The target is a CtsR family transcriptional regulator from Kallipyga.

Target sequence: MAGLTNDIEQFLLSLLEDCSDGSLEIGRNELAQKFDCAPSQINYVLMTRFTPYNGYYIESRRGGAGYIRIVRLSREPHSLVQRILEDPGLDQLTTDKCKHILTALEDQGIISREAMWLMRLATDDRALRGLENNERKMTRARILKNMLLAYVK

Starting binder sequence: MSELIERQFATFLRLLADDVLEEAGPEELEEAFEEYFDEMEDYFKEFAKLYDLDEEEVRRIREVMKREYERARREFEERLREEQ

Predicted complex (target, then binder):
Amino acid sequence: MAGLTNDIEQFLLSLLEDCSDGSLEIGRNELAQKFDCAPSQINYVLMTRFTPYNGYYIESRRGGAGYIRIVRLSREPHSLVQRILEDPGLDQLTTDKCKHILTALEDQGIISREAMWLMRLATDDRALRGLENNERKMTRARILKNMLLAYVK
Amino acid sequence: MSELIERQFATFLRLLADDVLEEAGPEELEEAFEEYFDEMEDYFKEFAKLYDLDEEEVRRIREVMKREYERARREFEERLREEQ
């Protein structure tokens, strides 16, 4: 299963690299036939490997038929960072979620490895000790968003 | 939890509905929706692990699941009326 998942992921990545607008439309049934797997395995790859934190967004077409659009989110620092700053659903963060966001930003080249490391240390549980769990999550989110202001054009 | 992440989960539930419910007729209704529900729970387990959801986030995702299940039921019923 891990080999199949990686094969599907790499195939989709190669197709996306060939798309000039960073958007790939593809049929899930065609993928399932190509890899001789169930459509549920395609969904698994999309859900776990093509996430917003990895720089991707999945759209579906009304009417079904298994067609999807994989959209590569902009790697311009102001576009992705701005989206994070403006997301009202991102007002609380666990340490692990904050780590995932920072790692994704570093993987996309938006922040340096050193910046990612400093931001992780600035927002970890030791830095925020003394706060209740909910207050800690809210404070972590505020600190992260405040640091990311440095990356807005 | 990011609002974008919730919308992505809803998108995957809609894709799942297309996979499980598209070919079902009236005589397959309850079996198809039982399968849809079971698969939704599997998607939830993976999603909760992937994003390390806490209790409040689980409640929010559970509301997305309820909403999408009810939407699928309404669309199925509408489809049956149009075929009649």

All structures and outcomes described here are computational predictions, assessed at the binding interface, and none is a measurement.

## Candidate 1: F37E

Each candidate is compared with the best design so far, called the template, which at first is the starting binder. F37E swaps a phenylalanine in the binder's second helix that has no lasting contact with the target. With this swap, the binder is predicted to hold the target about as tightly as the template does. The glutamate also stays clear of the target, which probably explains why so different a side chain matters so little. The template is unchanged.

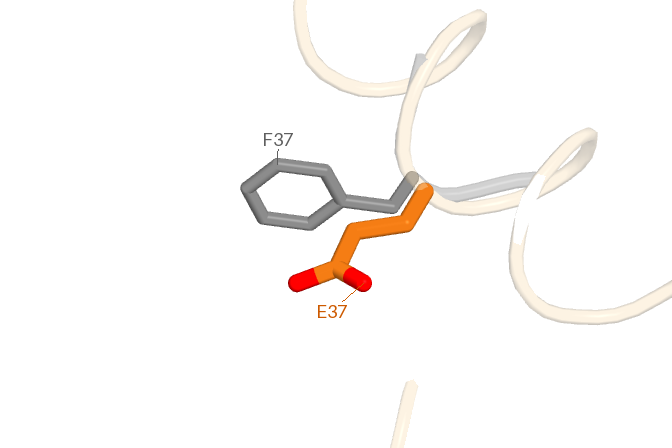
F37E has no target residue near enough to draw; close-ups show the old side chain in gray, the new one in orange and target residues in blue. Throughout, dashed lines are the polar contacts of just the one model drawn; the description keeps to bonds found in a majority of the models.

## Candidate 2: E46L

Binder E46, in the second helix, lies against target Y44 and M47. Modeling E46L suggests that it enhances binding. Leucine keeps these partners and adds target T48, while binder T11 and Y43 gain contact with target E59 and M47, respectively. A nonpolar side chain probably suits the tyrosine and methionine better than a carboxylate, which is costly to shield from water. This candidate becomes the template.

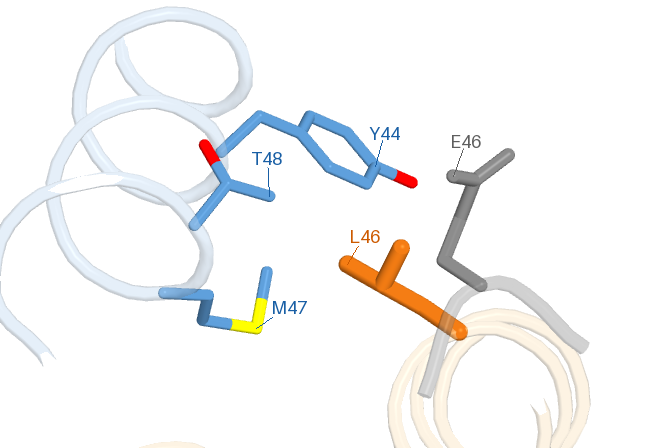
E46L is shown with target Y44, M47 and T48.

## Candidate 3: S2R

Binder S2, at the start of the first helix, only grazes target D87. Predicted affinity after S2R stands roughly level with that of the template. Arginine could in principle pair with the aspartate, but it finds no stable partner, and binder L46 loses touch with target Y44. A nearby opposite charge does not guarantee a salt bridge. The swap is not kept.

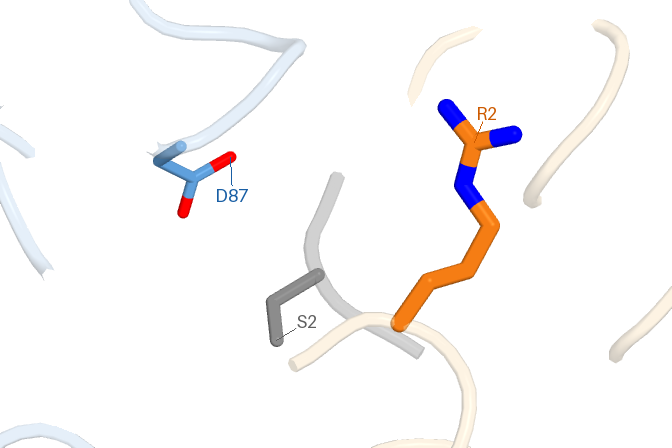
S2R is shown with target D87.

## Candidate 4: L4I/L46Y/L50F

Binder L4, in the first helix, rests on target P52. In the second helix, L46 covers target Y44, M47 and T48, and L50 brushes target M47, T48 and T51. Following L4I/L46Y/L50F, the binder is expected to bind far less tightly. I4 touches target P52 and Y57, and F50 meets T51, but Y46 retains only T48. The aromatic rings may fit this surface poorly, although no swap can be blamed individually. The template stays.

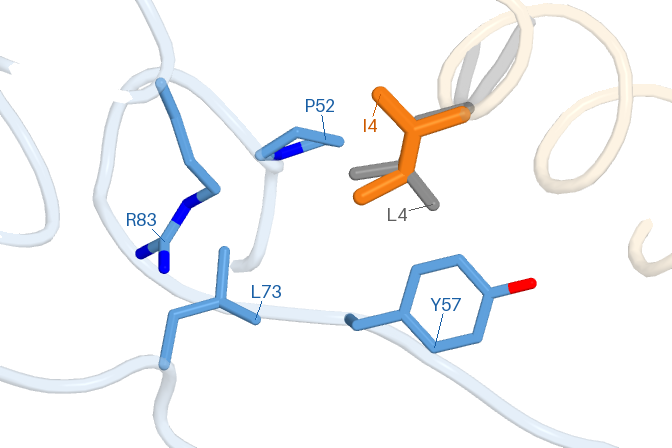
L4I is shown with target P52, Y57, L73 and R83.

## Candidate 5: F12N

Binder F12, in the first helix, sits against a hydrophobic patch formed by target L46, M47 and I58. The F12N variant is predicted to bind far less strongly, and it cannot be placed on the target with confidence. A small polar amide is a poor substitute for a ring covering nonpolar side chains, so F12 is probably a central anchor. It is retained.

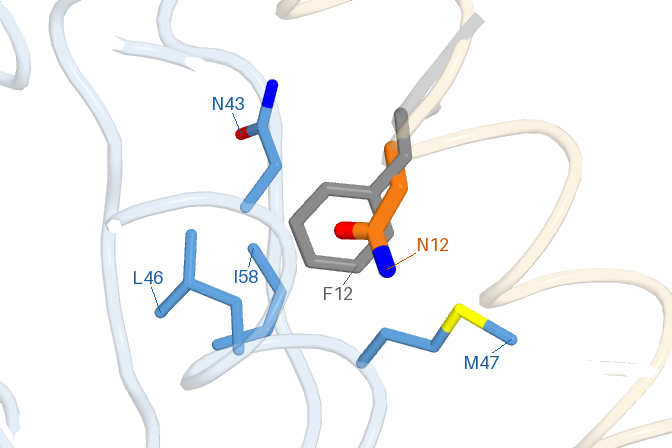
F12N is shown with target N43, L46, M47 and I58.

## Candidate 6: L15E/D19W/L50P

In the binder's first helix, L15 contacts target R28, S60 and I68 and makes a backbone hydrogen bond to R28, while D19 forms a salt bridge with that arginine. Binder L50 lightly touches target M47, T48 and T51. For L15E/D19W/L50P, the prediction is much looser binding, with no reliable bound arrangement. Charging a packed position, removing a salt bridge and putting proline in a helix could each contribute. None of the swaps is carried forward.

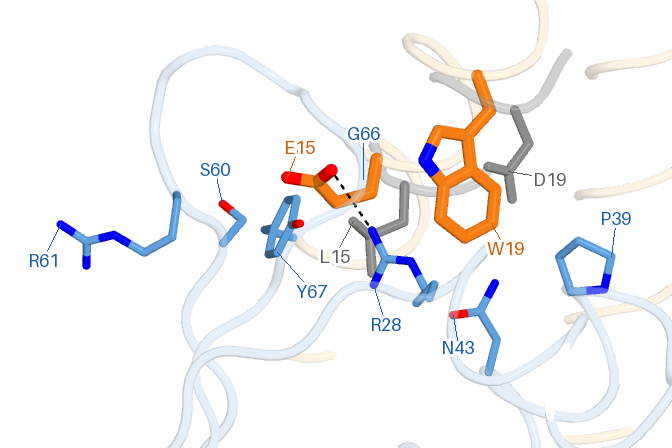
L15E and D19W are shown with target residues including R28, N43 and S60.

## Candidate 7: R7N

Binder R7, in the first helix, has no persistent target partner. In the model, R7N appears to leave binding essentially unaffected. The asparagine makes only glancing contact with target Y57, which suggests a peripheral position where neither length nor charge matters much. The template keeps R7.

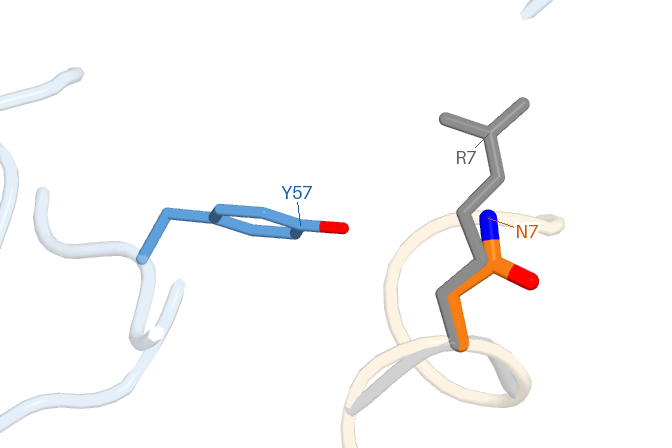
R7N is shown with target Y57, with the old binder laid onto the new pose.

## Candidate 8: L4F/F12I/L15I

These swaps run along the binder's first helix, where L4 meets target P52, F12 meets target L46, M47 and I58, and L15 meets target R28, S60 and I68. Computed affinity after L4F/F12I/L15I falls far below that of the template, and the binder's placement becomes uncertain. All the new residues are hydrophobic, so shape evidently matters too. Isoleucine branches close to the backbone and may not reproduce the reach of phenylalanine or leucine, but the swaps cannot be separated here. The template stands.

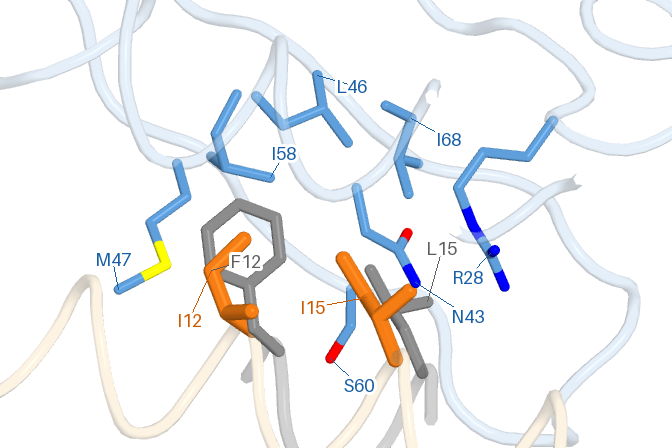
L15I and F12I are shown with target residues including R28, L46, M47, I58 and I68.

## Candidate 9: L4I/L15Q/L46K

Binder L4 lies on target P52, L15 on target R28, S60 and I68, and L46 on target Y44, M47 and T48. Following L4I/L15Q/L46K, the binder is predicted to bind much less tightly. I4 reaches target P52 and Y57, but Q15 only skims its surroundings and K46 has no sustained contact. Trading well-seated leucines for polar residues is the likely cost, though the share of each swap is unknown. The candidate is set aside.

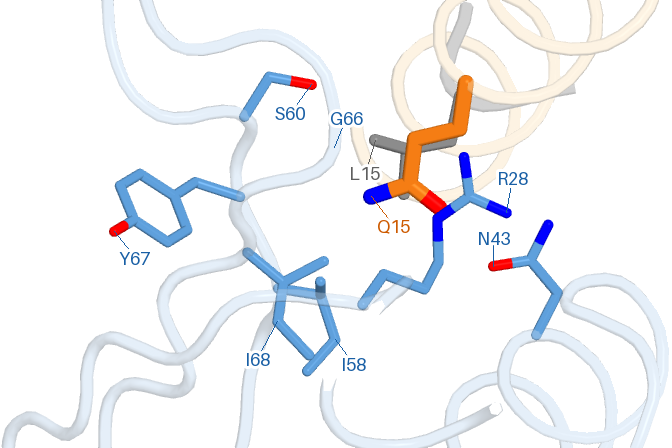
L15Q is shown with target residues including R28, S60, Y67 and I68.

## Candidate 10: D18V/D19N/Y43M

In the binder's first helix, D18 grazes target G66 and D19 pairs with target R28. In the second, Y43 hydrogen-bonds to target N43 and lies against M47. The D18V/D19N/Y43M variant is expected to bind far less strongly. V18 makes only light contacts, N19 reduces the salt bridge to a hydrogen bond, and M43 keeps target M47 but loses N43. Binder L46 also leaves target T48. The weakened polar interactions plausibly contribute, and the template is kept.

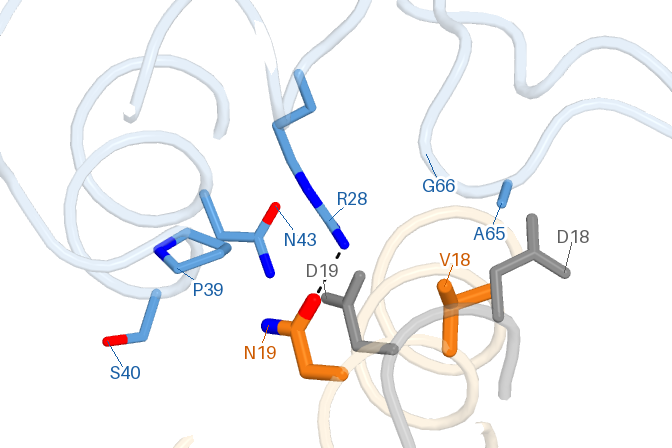
D19N and D18V are shown with target residues including R28, N43 and G66.

## Candidate 11: Q8K

Binder Q8, in the first helix, nestles against target P52, Y57 and I58 and hydrogen-bonds to the backbone of I58, a strand residue. With Q8K, the binder is predicted to hold the target much more loosely, and no dependable complex emerges. Glutamine's neutral amide can both donate and accept hydrogen bonds, which suits an exposed strand backbone. Lysine can only donate, and probably brings an unwelcome charge into a snug site. Q8 stays.

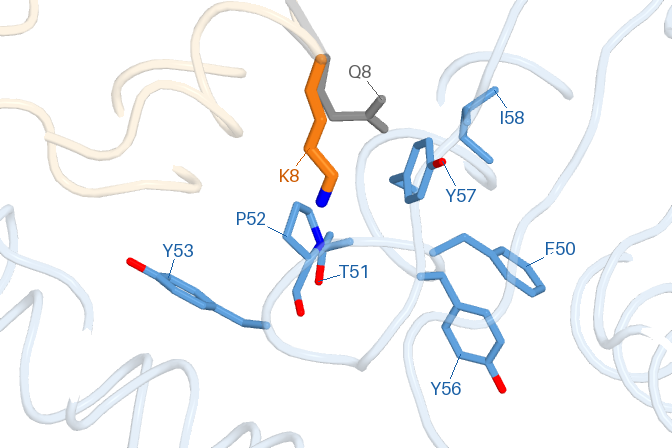
Q8K is shown with target residues including P52, Y57 and I58, with the variant laid onto the earlier design's pose.

## Candidate 12: R7N/D52A/L53M

Binder R7 and L53 have no regular target contacts. Binder D52, beside L53 in the loop after the second helix, hydrogen-bonds to target T94, and in the starting design it lies close to the like-charged target D96. Modeling R7N/D52A/L53M indicates enhanced binding. A52 settles against target D96, M53 brushes K97 and N7 brushes Y57. Binder M1 gains target R83, while T11 loses its packing with target I58 and E59.

Since R7N alone changes little, the loop swaps are the likelier source of the gain. Relief of repulsion from D96 is a plausible reason, but D52A is not isolated from L53M. This candidate becomes the template, with all three swaps added to E46L.

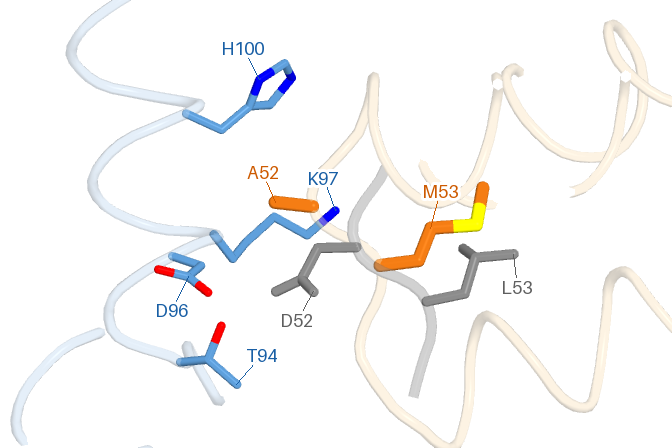
D52A and L53M are shown with target T94, D96, K97 and H100.

## Candidate 13: L4H/L46E/A52V

In the new template, binder L4 contacts target P52 and Y57, L46 contacts target Y44, M47 and T48, and A52 contacts target D96. Predicted affinity after L4H/L46E/A52V stands far below that of the template. H4 loses target Y57 and E46 only skims M47 and T48, although V52 adds target H100. The return to glutamate undoes an earlier gain and probably accounts for part of the drop. The template is unchanged.

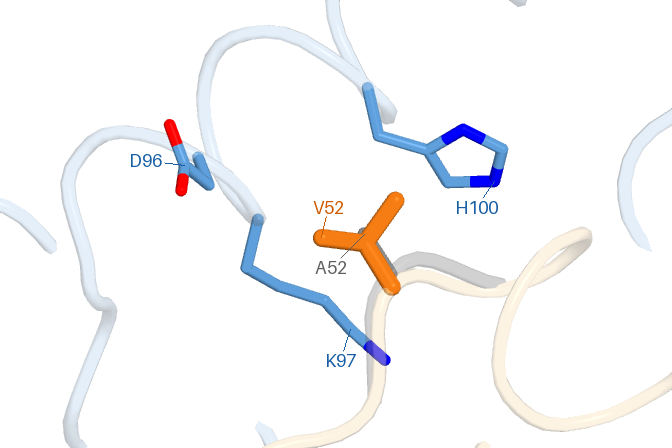
A52V is shown with target D96, K97 and H100.

## Candidate 14: Y43S

Binder Y43 combines a hydrogen bond to target N43 with packing against target M47. Following Y43S, the binder is expected to bind less tightly. Serine loses the hydrogen bond and hardly reaches M47. Both residues carry a hydroxyl, but the tyrosine ring probably serves to deliver that group to the target while covering the methionine. Y43 is retained.

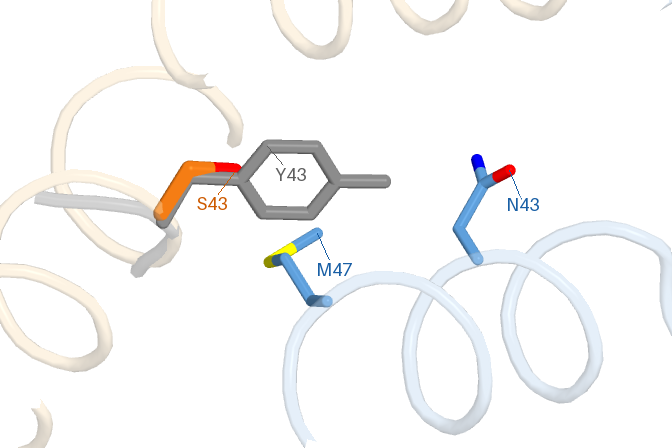
Y43S is shown with target N43 and M47.

## Candidate 15: L4F

Binder L4 rests against target P52 and Y57. The L4F variant is predicted to bind less strongly. Phenylalanine keeps P52 but exchanges Y57 for target L73. Elsewhere, binder T11 gains target E59, but M1 loses target R83 and Y51 loses its backbone hydrogen bond to target K97. The larger ring may disturb the seating of neighboring residues, and the template keeps leucine.

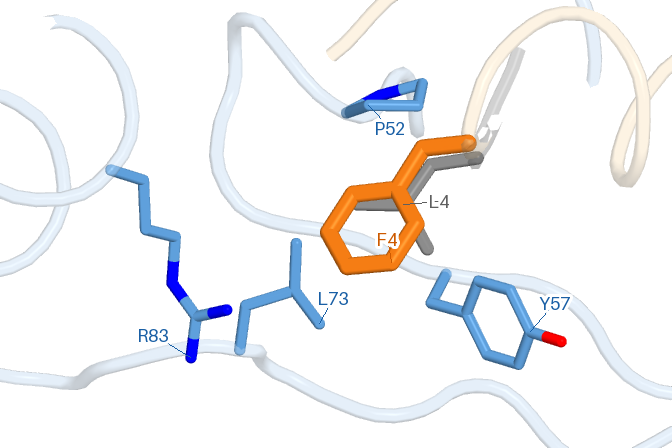
L4F is shown with target P52, Y57, L73 and R83.

## Candidate 16: T11Q/Y51Q/A52Y

Binder T11, in the first helix, lightly touches target I58 and S60. Binder Y51, at the end of the second helix, lies against target T51 and Y53 and makes a backbone hydrogen bond to K97, while A52 meets target D96. For T11Q/Y51Q/A52Y, the prediction is far looser binding.

The binder shifts on the target. Q11 hydrogen-bonds to target S60, and Y52 reaches target residues including I84, D87, L90 and I101, but Q51 keeps only target Y53. Binder M1 loses target R83 and D87, and L46 loses target T48. The new contacts apparently fail to compensate for the disturbed fit, and the swaps are dropped.

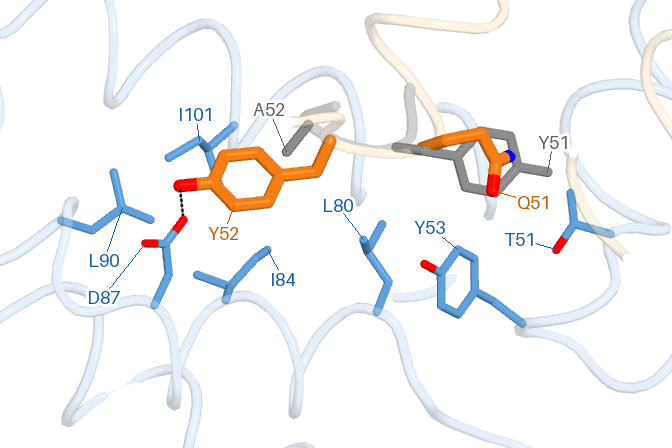
A52Y and Y51Q are shown with target residues including T51, Y53, I84 and D87, with the old binder laid onto the new pose.

## Candidate 17: L15A

Binder L15 fits against target R28, S60 and I68. In the model, L15A appears to impair binding. Alanine makes a backbone hydrogen bond to R28 but loses the side-chain packing, and binder T11 moves against target S60. A methyl group is probably too small to fill the space that leucine occupies. The template keeps L15.

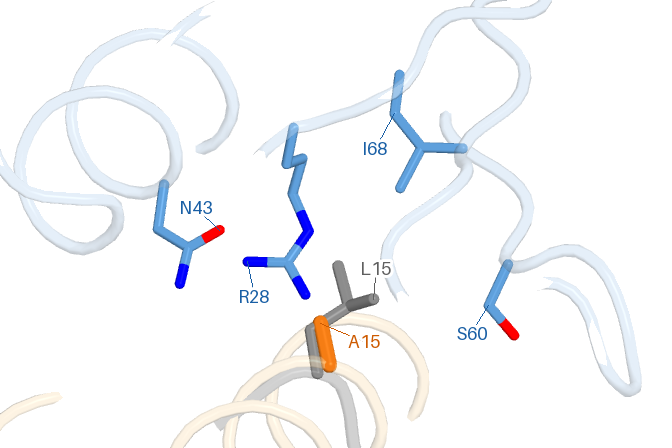
L15A is shown with target R28, N43, S60 and I68.

## Candidate 18: Q8E/D19N/F47N

Binder Q8 lies among target P52, Y57 and I58 and bonds to the I58 backbone. Binder D19 forms its salt bridge with target R28 and a hydrogen bond to N43, and F47, in the second helix, touches target M47. Computed affinity after Q8E/D19N/F47N is far below that of the template, with no trustworthy binding geometry. The glutamate cannot donate a hydrogen bond, N19 lacks the charge and N47 lacks the ring, so any of them may contribute. The template stands.

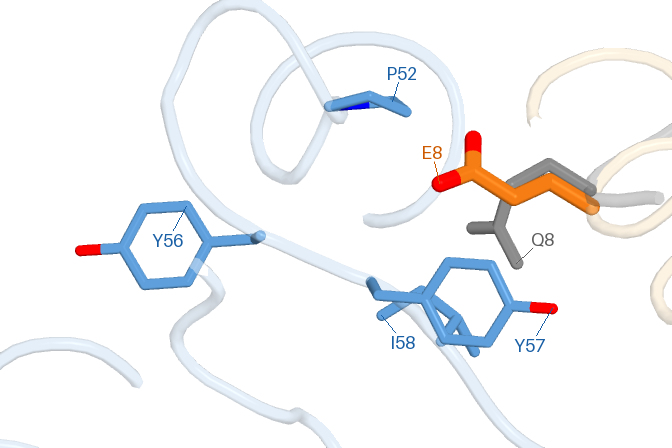
Q8E is shown with target P52, Y56, Y57 and I58, with the variant laid onto the earlier design's pose.

## Candidate 19: M1K/S2K/Q8Y

Binder M1 lies against target P52, Y53 and R83 and makes a backbone hydrogen bond to D87. Binder S2 brushes target D87 and G89, and Q8 occupies its site beside target I58. Following M1K/S2K/Q8Y, the binder is predicted to bind far less tightly.

Neither lysine finds a lasting partner. Y8 still packs at the site, but hydrogen-bonds to the backbone of target L46 and F50 instead of I58. The binder shifts, and its residues 50 to 52 lose contacts with target H100, K97 and D96. The bulky tyrosine and the loss of M1 may both be responsible. The template is retained.

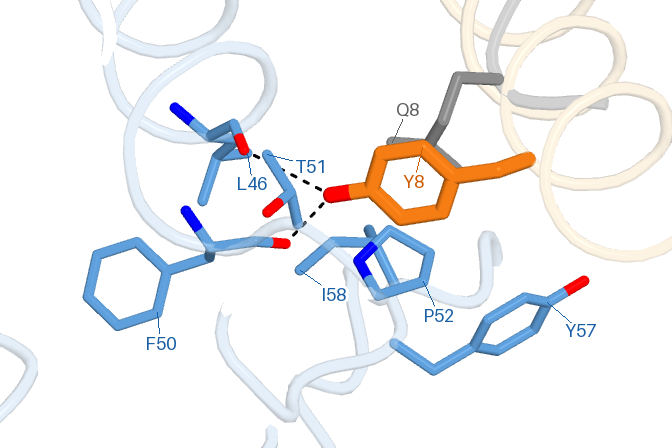
Q8Y is shown with target L46, F50, T51, P52, Y57 and I58.

## The resulting design

The best design overall is candidate 12, which carries R7N/E46L/D52A/L53M relative to the start. It is predicted to bind far better than the starting binder, and its interface is modeled with confidence.

Final binder sequence: MSELIENQFATFLRLLADDVLEEAGPEELEEAFEEYFDEMEDYFKLFAKLYAMDEEEVRRIREVMKREYERARREFEERLREEQ

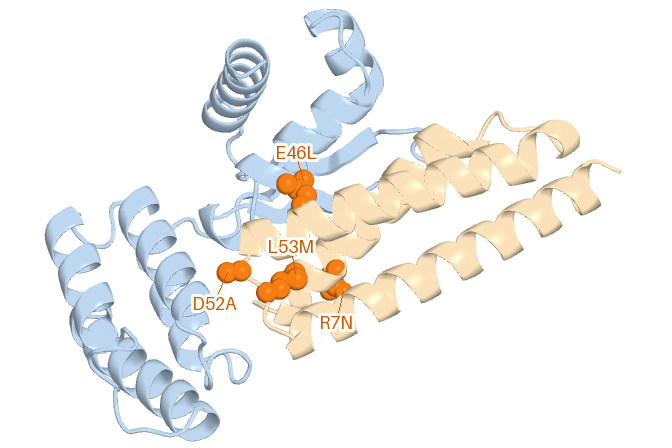
The whole final complex is shown with the target in pale blue, the binder in pale orange and the side chains that differ from the start as orange spheres.

## What the target asks of a binder

In the binder's first helix, the predictions favor a neutral amide at Q8 for the backbone of target I58 and an aromatic ring at F12 for target L46, M47 and I58. Single swaps at these positions are the most damaging of those modeled. They also favor leucine at position 4, against target P52 and Y57, and at position 15, against target R28, S60 and I68. An acidic D19 opposite target R28 appears useful, although it is only ever changed alongside other residues.

In the second helix, the predictions favor tyrosine at position 43 to span target N43 and M47, and leucine at position 46 to cover target Y44, M47 and T48. With less direct support, they favor a small uncharged residue at position 52, beside target D96. Binder M1, F47, L50 and Y51 complete the interface together with E57, which pairs with target K97, but their individual contributions are untested. Binder positions 2, 7 and 37 tolerate the single swaps tried.

The predictions argue against charge at binder positions 8 and 46, against shrinking the side chains at 12, 15 and 43, and against extra bulk at 4. They also give no reason to pursue new contacts that shift the binder out of its established fit.